Designing a minibinder for a PhoU domain-containing protein

The target is a PhoU domain-containing protein from an Acidobacteriota bacterium, and the sequence used may represent one domain of it. The starting design is a helical minibinder of 66 residues. All structures and effects on binding described here come from computation, and none has been measured.

Target sequence: MDARTFAPGVDRTEVVEMSEQVVRMLLHVRQAFVRLDPASFEEARRLGRAVHLHGHALIDRLVSRTASRGAGVVEVDQDEVFIPMHLGRIADNIELLGLAIDRMVREGTPFTDRANREVRHLFDGVLEMLEGLRDALRTGNRTLVRYIQDAGKSCEAQANEYALFHEQRLIEGVCQPRSSSIYLAMLDHLKGVEWHARQVAEKLQPPIHIDGYS

Starting design: SKDQEKLKEAVILIAKLFFKDIDKEEQEKIKDKVLKLLDELEEAGVPLPEDLKIVYDYIKEQKKNQ

The predicted pose of the binder on its target:
């Protein structure tokens, strides 16, 4: 019942930094995709390691805090763990996007113009979501939460539609199976990014009042 | 309370699963302990937050496929 609205072990600055890191990761991977140049992915990889170092530091603080309390009150806010966890999963999905791009370049299996436009469209939508999430976390501006939720659901629906039509083209023999598996994986990873971003945004909403007069 | 302590322990163990480099044997031991704690909380009628339900369902599915 006595849920803390603020997690004392979580540095808000740290969560904001993680959110900036994943935005920059996605920018680098998008650039790698647009230019077909995996060299841009190296900075994204470095940033991903930095995101996970924040998670390691979180665990150390939680373990230390639990050990020092002894018998008594141990306070762990669930958002203290799950917000960084979702940001780490965002970073993981972005790294998987980078690996998919690297594979596409190494294997010489470029996408069609249509597939390229579809993936770029999703990159742009997901990037706009992540930038909104970073801004909401940095400034405490909760009015962005609804926008982030709506944008994410739109990206998810679009990715599902792209996957459905692509699968039909594959059945009809119109596209290459090897590039198809890379394309579908990238759609899945972009959906992973937007879904985890929406989970963080949901945690920023104020509690729902049940008394009903407002 | 006893239920609140179980909840907190499960959350810390889940954090370890996601952020620590641990070998597969230790991962499985932690997953077993998380399942036991969450099973007990559900049996006691304690509502689980959405993120915990997601992790709970994920671990249960992994164990079913072993």
């Amino acid at each position: 019942m006595d849920a803390r609205t603020f997690a004392p072990g979580v540095d808000r600055t740290e969560v904001v930094e993680m959110s900036e890191q994943v935005v920059r990761m996605l920018l680098h991977v998008r650039q790698a995709f647009v230019r077909l140049d995996p060299a841009s992915f190296e900075e994204a990889r470095r940033l991903g390691r930095a995101v996970h170092l924040h998670g390691h530091a979180l665990i150390d603080r939680l373990v230390s805090r639990t050990a020092s309390r002894g018998a008594g009150v141990v306070e762990v806010d669930q958002d203290e763990v799950f917000i960084p966890m979702h940001l780490g999963r965002i970073a993981d999905n972005i790294e998987l996007l980078g690996l998919a791009i690297d594979r596409m370049v190494r294997e010489g299996t470029p996408f069609t113009d249509r597939a390229n436009r579809e993936v770029r469209h999703l990159f742009d939508g997901v990037l706009e979501m992540l930038e909104g999430l970073r801004d909401a976390l940095r400034t405490g501006n909760r009015t962005l939460v609804r926008y982030i939720q709506d944008a994410g659901k739109s990206c998810e629906a679009q990715a599902n539609e792209y996957a459905l039509f692509h699968e039909q083209r594959l059945i009809e023999g119109v596209c290459q199976p090897r590039s198809s598996s890379i394309y579908l994986a990238m759609l899945d990873h972009l959906k992973g990014v937007e879904w985890h971003a929406r989970q963080v945004a949901e945690k920023l909403q104020p509690p729902i009042h049940i008394d009903g007069y407002s | 309370s006893k239920d609140q302590e179980k909840l907190k322990e499960a959350v810390i163990l889940i954090a370890k699963l996601f952020f620590k480099d641990i070998d597969k044997e230790e991962q499985e031991k932690i997953k077993d302990k998380v399942l036991k704690l969450l099973d007990e909380l559900e049996e006691a009628g304690v509502p689980l937050p959405e993120d915990l339900k997601i992790v709970y369902d994920y671990i249960k599915e992994q164990k079913k496929n072993q």

The binder meets the target mainly through its first and third helices. In helix 1, K8 and I12 lie against a target loop at V74 and V76, while V11, A15, F18 and F19 cover a largely nonpolar surface that includes target I59, V81 and M85. Binder K20, in the loop that follows, forms a salt bridge with target D60. In helix 3, D51 and L52 rest against target F82, and I54 meets target W195. Each variant is made from the best design so far, called the current lead, and is compared with it.

1. Q: What does D39E, in the binder's helix 2, do?

A: Predicted binding stays about the same. Neither aspartate nor the longer glutamate keeps in touch with the target, and the negative charge is preserved. The starting design remains the current lead.

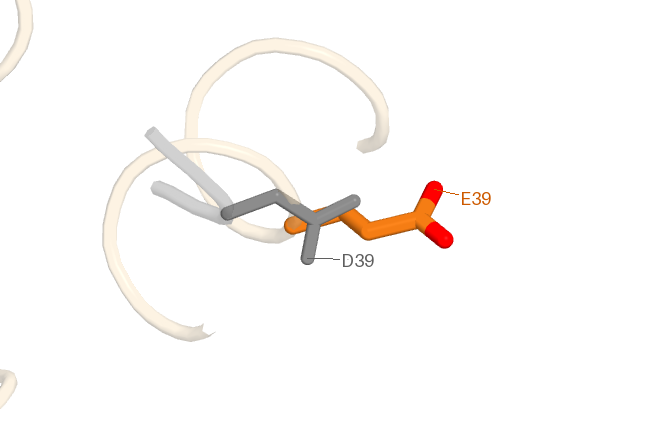
D39E is shown with no target residue near enough to draw; close-ups have the old side chain in gray, the new one in orange and target residues in blue. Dashes in these pictures mark polar contacts in a single prediction; some don't hold up in repeat predictions, and the text doesn't count them.

2. Q: How does the design respond to K16F in helix 1?

A: This variant is predicted to bind much more tightly. The lysine only grazes target I59 and V63, whereas phenylalanine settles against both, probably because an uncharged ring suits these aliphatic side chains. Elsewhere, binder V11 gains contact with target V76 and Q78, and binder I14 with target F82, although binder K8 loses its hydrogen bond to the backbone of target V74. K16F is carried forward.

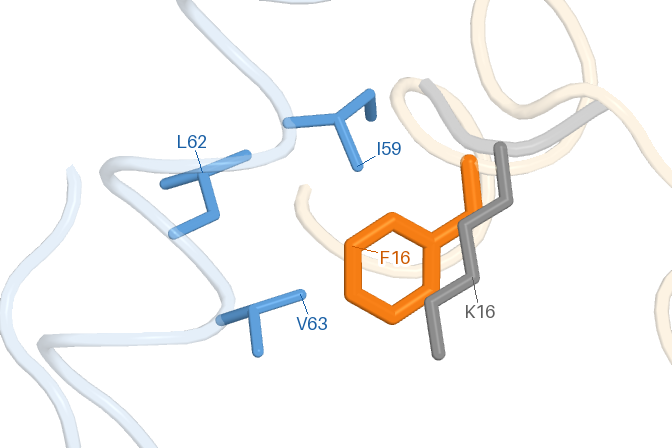
K16F is shown with target I59, L62 and V63.

3. Q: What does D39E do now that the binder carries F16?

A: Again, predicted binding hardly moves. Both acidic side chains still lack any lasting contact with the target, and the current lead keeps D39.

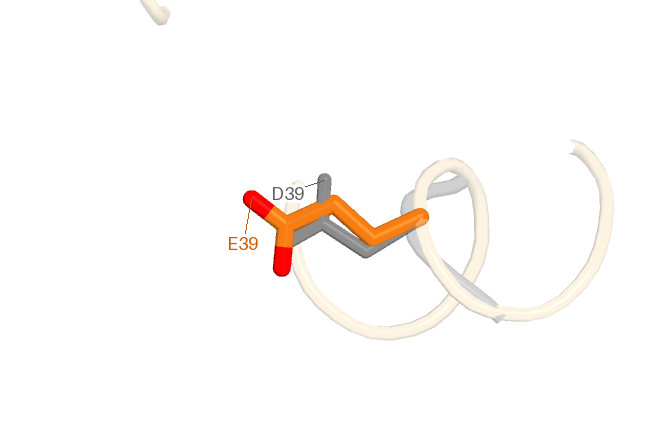
D39E is shown with no target residue within drawing range.

4. Q: What follows from F19S, at the end of helix 1?

A: The variant is predicted to bind far more weakly. In the current lead, the F19 ring nestles among target G55, L58, I59, P84 and M85, and its backbone hydrogen-bonds to target H56. With serine, the binder cannot be placed reliably, so its new contacts are unknown. A small polar side chain presumably leaves this nonpolar hollow unfilled. F19 stays.

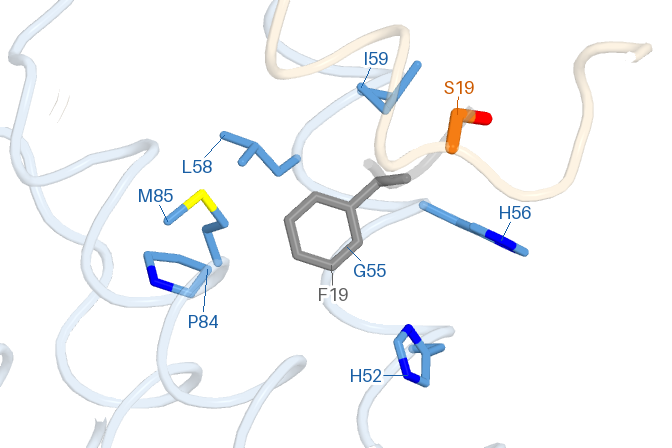
F19S, with the variant overlaid on the earlier design's pose, is shown with target H52, G55, H56, L58, I59, P84 and M85.

5. Q: What happens with F16E in helix 1?

A: Much weaker binding is predicted. Glutamate only brushes target I59 and gives up V63. Binder K8 regains its hydrogen bond to the backbone of target V74 and binder F19 reaches target H52, but binder V11 and I12 lose contacts along the target's V74 to Q78 stretch. Taken with the original lysine, this suggests that the patch suits neither charge. F16 is retained.

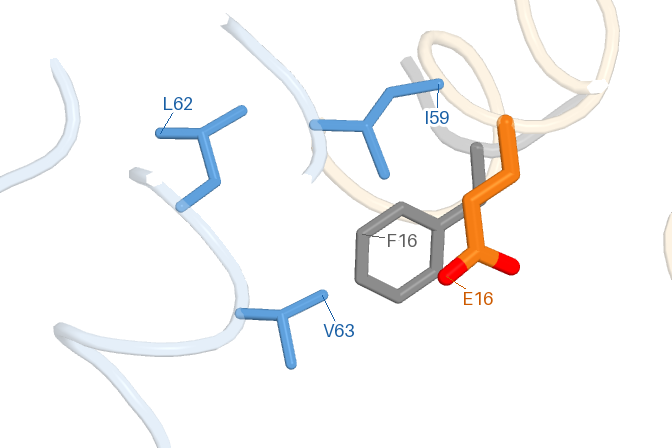
F16E is shown with target I59, L62 and V63.

6. Q: How does F18W, in helix 1, compare with the current lead?

A: It is predicted to bind much more weakly. Tryptophan lies against target M85 and R89 just as phenylalanine does, so the contacts do not explain the drop. The larger ring system may fit the space poorly. The replacement is dropped.

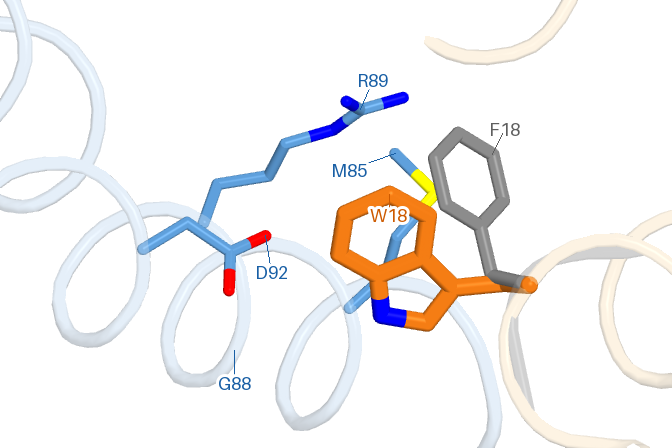
F18W is shown with target M85, G88, R89 and D92.

7. Q: What is the effect of I14M in helix 1?

A: The variant is predicted to bind more weakly. Methionine keeps isoleucine's contact with target F82 and adds M85. Binder V11 trades target V76 for F82, while binder I12 and F18 reach target L62 and H52, respectively. These gains leave the result unexplained, though a flexible chain may cost more to hold in place than a branched one. I14 remains.

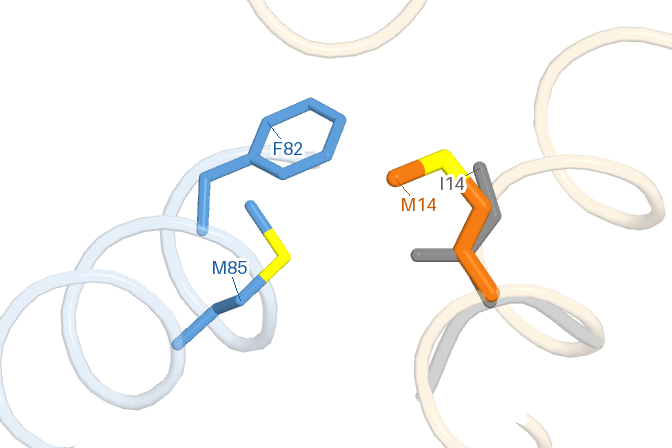
I14M is shown with target F82 and M85.

8. Q: What comes of F16Y in helix 1?

A: The prediction is for far weaker binding. Tyrosine holds on to target I59 but loses V63. Binder I14 also leaves target F82 and binder F19 leaves target L58, despite gains between binder A15 and target I59 and between binder K20 and target D60. Tyrosine differs only by a hydroxyl, so this patch appears to disfavor a polar tip even on an aromatic ring. The current lead keeps F16.

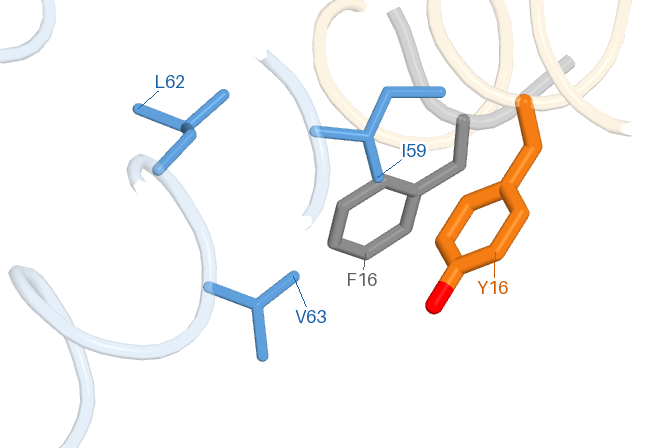
F16Y is shown with target I59, L62 and V63.

9. Q: How does I54F, in helix 3, fare?

A: This variant is predicted to bind more tightly. Isoleucine touches only target W195, while phenylalanine also reaches M85 and H196. The broader ring probably fills the space between these aromatic and sulfur-containing side chains more fully. Binder V11 gains target F82, and binder P49 loses target Q78. I54F joins K16F in the current lead.

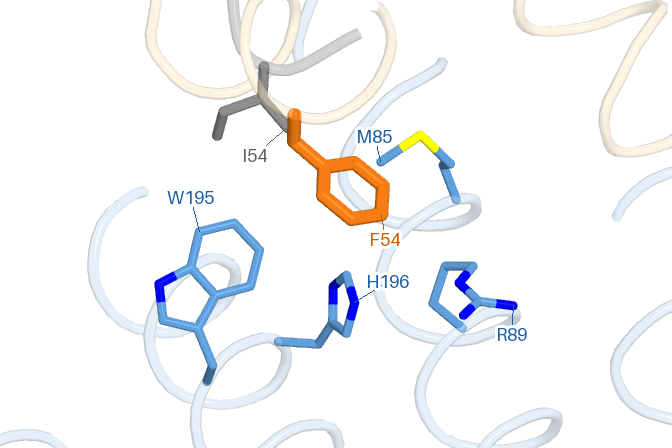
I54F is shown with target M85, R89, W195 and H196.

10. Q: What does D51Q do in helix 3?

A: Predicted binding becomes much weaker. Aspartate lies against target F82, hydrogen-bonds to H86 and forms a salt bridge with K203, though it also sits near the negative target D79. Glutamine keeps the F82 contact and the hydrogen bond and still touches K203, but it has no charge for a salt bridge. That pairing seems to outweigh both the relief from D79 and a new contact between binder K8 and target V74. D51 stays.

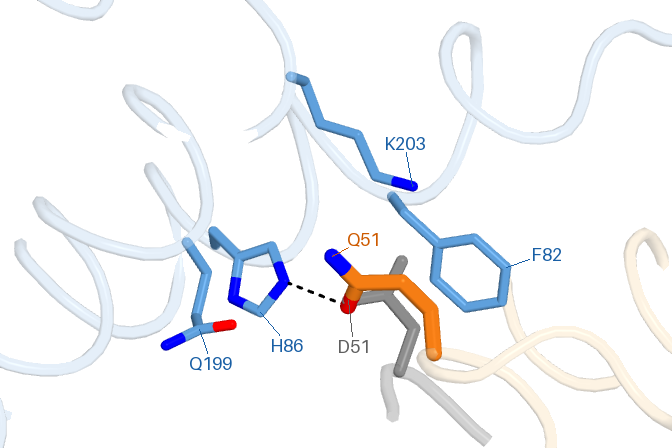
D51Q is shown with target F82, H86, Q199 and K203.

11. Q: What is the result of F18L in helix 1?

A: The variant is predicted to bind far more weakly. Leucine touches target M85 but no longer R89, and the neighboring binder F19 loses M85. A flat ring can lie along an arginine side chain in a way that leucine cannot. Since tryptophan also fares poorly, the site probably needs phenylalanine's particular size and shape. F18 is kept.

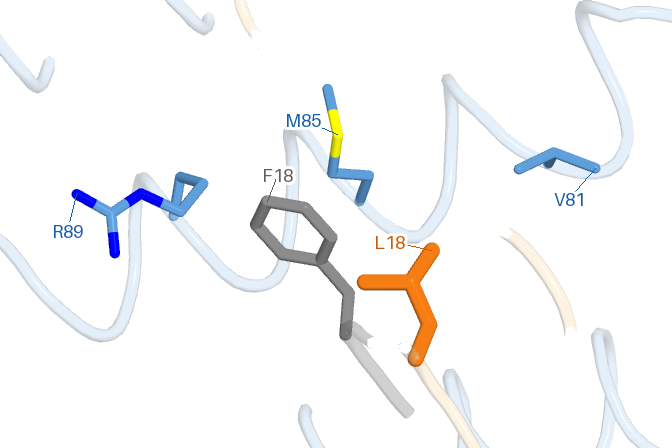
F18L is shown with target V81, M85 and R89.

12. Q: What happens when K8Q in helix 1 is combined with L52F in helix 3?

A: Together they are predicted to make the design bind more tightly. In the current lead, K8 touches target V76 and forms a salt bridge with E75. Glutamine gives up that bridge, but keeps V76, hydrogen-bonds to its backbone and reaches V73. At binder position 52, phenylalanine keeps leucine's contact with target F82 and adds Q78, while binder V11 loses F82. The backbone bond and the wider ring could each help, but their shares cannot be separated. Both replacements are carried forward.

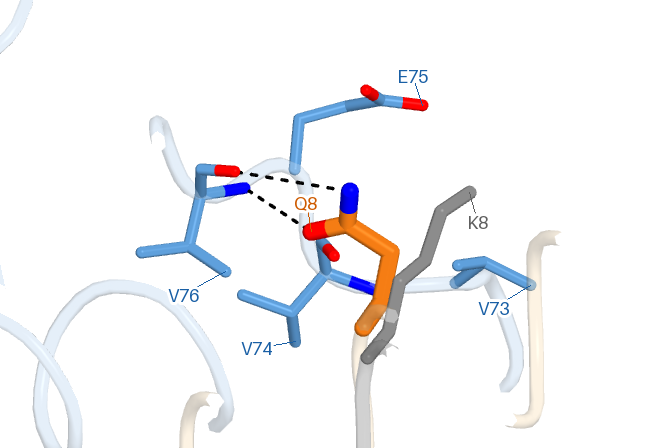
K8Q is shown with target V73, V74, E75 and V76.

13. Q: How does the design respond to L7I in helix 1?

A: Binding is predicted to be essentially unchanged. Leucine and isoleucine both just skim target Q78, so moving the branch point likely matters little at this edge of the interface. The current lead keeps L7.

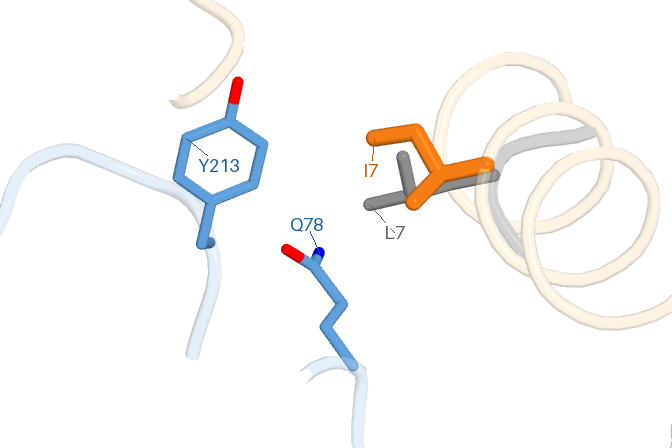
L7I is shown with target Q78 and Y213.

14. Q: What follows from pairing A15R in helix 1 with K20I in the adjoining loop?

A: This variant is predicted to bind much more weakly. Alanine touches target V81, and arginine extends from there to I59 and V63. At binder position 20, lysine and isoleucine both meet target I59. Binder E5 and Q8 lose target V73, and binder V11 trades target V76 for F82, while binder F19 adds a contact with target H56. A bulky charge among nonpolar residues may push helix 1 off the target loop, but neither replacement is tested alone. Both are dropped.

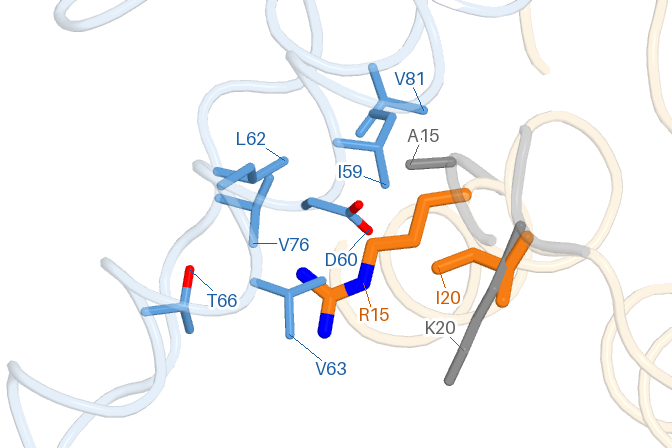
A15R and K20I are shown with target I59, D60, L62, V63, T66, V76 and V81.

15. Q: What is the effect of E28N in helix 2?

A: The predicted strength of binding is about level. Neither glutamate nor asparagine engages the target consistently, which probably explains why removing the charge matters so little. E28 remains.

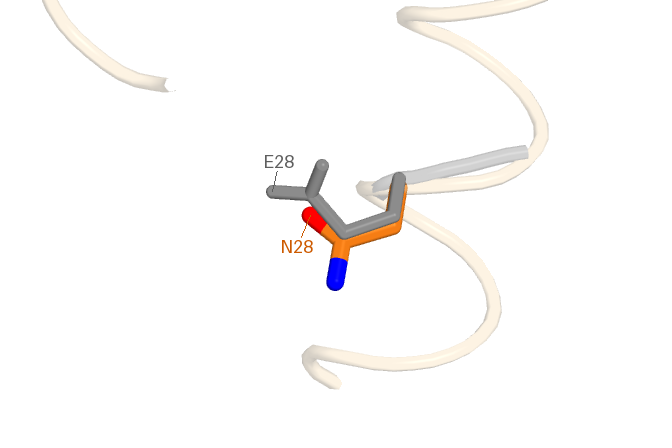
E28N is shown with no target residue close enough to appear.

16. Q: How does L7I in helix 1 fare alongside E50Q in helix 3?

A: No appreciable change in binding is predicted. Binder position 7 still only grazes target Q78, and glutamine at position 50 rests against target W195 as glutamate does. Because L7I alone is also neutral, the charge at position 50 appears unimportant. Neither replacement is kept.

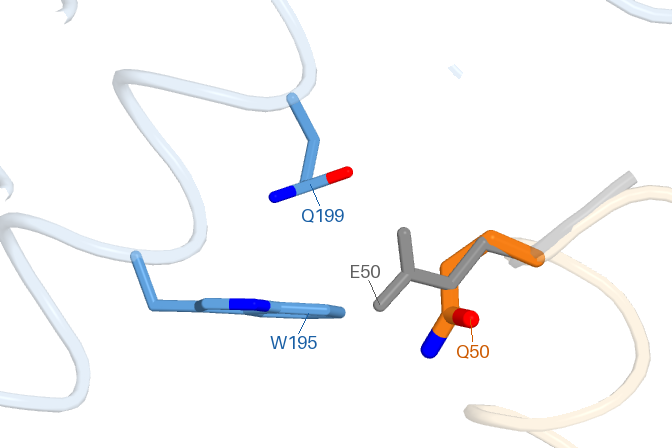
E50Q is shown with target W195 and Q199.

The best design overall is variant 12, which carries K8Q, K16F, L52F and I54F. It is predicted to bind much more tightly than the starting design, and its interface is modelled with confidence.

Final design: SKDQEKLQEAVILIAFLFFKDIDKEEQEKIKDKVLKLLDELEEAGVPLPEDFKFVYDYIKEQKKNQ

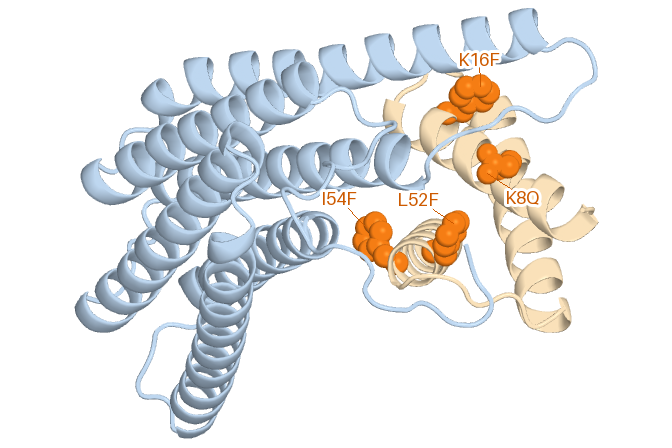
The whole final complex is shown with the target in pale blue, the binder in pale orange and the side chains that differ from the start as orange spheres.

For this target, the predictions favor a closely fitted nonpolar face on binder helix 1, built around phenylalanines. Binder F16 covers target I59 and V63, F18 lies against target M85 and R89, and F19 fills the hollow lined by target G55, L58, I59, P84 and M85. Beside them, isoleucine is preferred to methionine at binder position 14, against target F82.

In helix 3, the predictions favor a negative charge at binder position 51, facing target H86 and K203, and an aromatic ring at 54, near target M85, W195 and H196. Binder Q8 at the target's V73 to V76 loop and binder F52 against target Q78 and F82 are supported only as a pair.

The predictions argue against a charge or a hydroxyl at binder position 16, tryptophan or leucine at 18, serine at 19, a neutral amide at 51, and the combination of A15R with K20I. The conservative replacements tried at binder positions 7, 28, 39 and 50 make little predicted difference.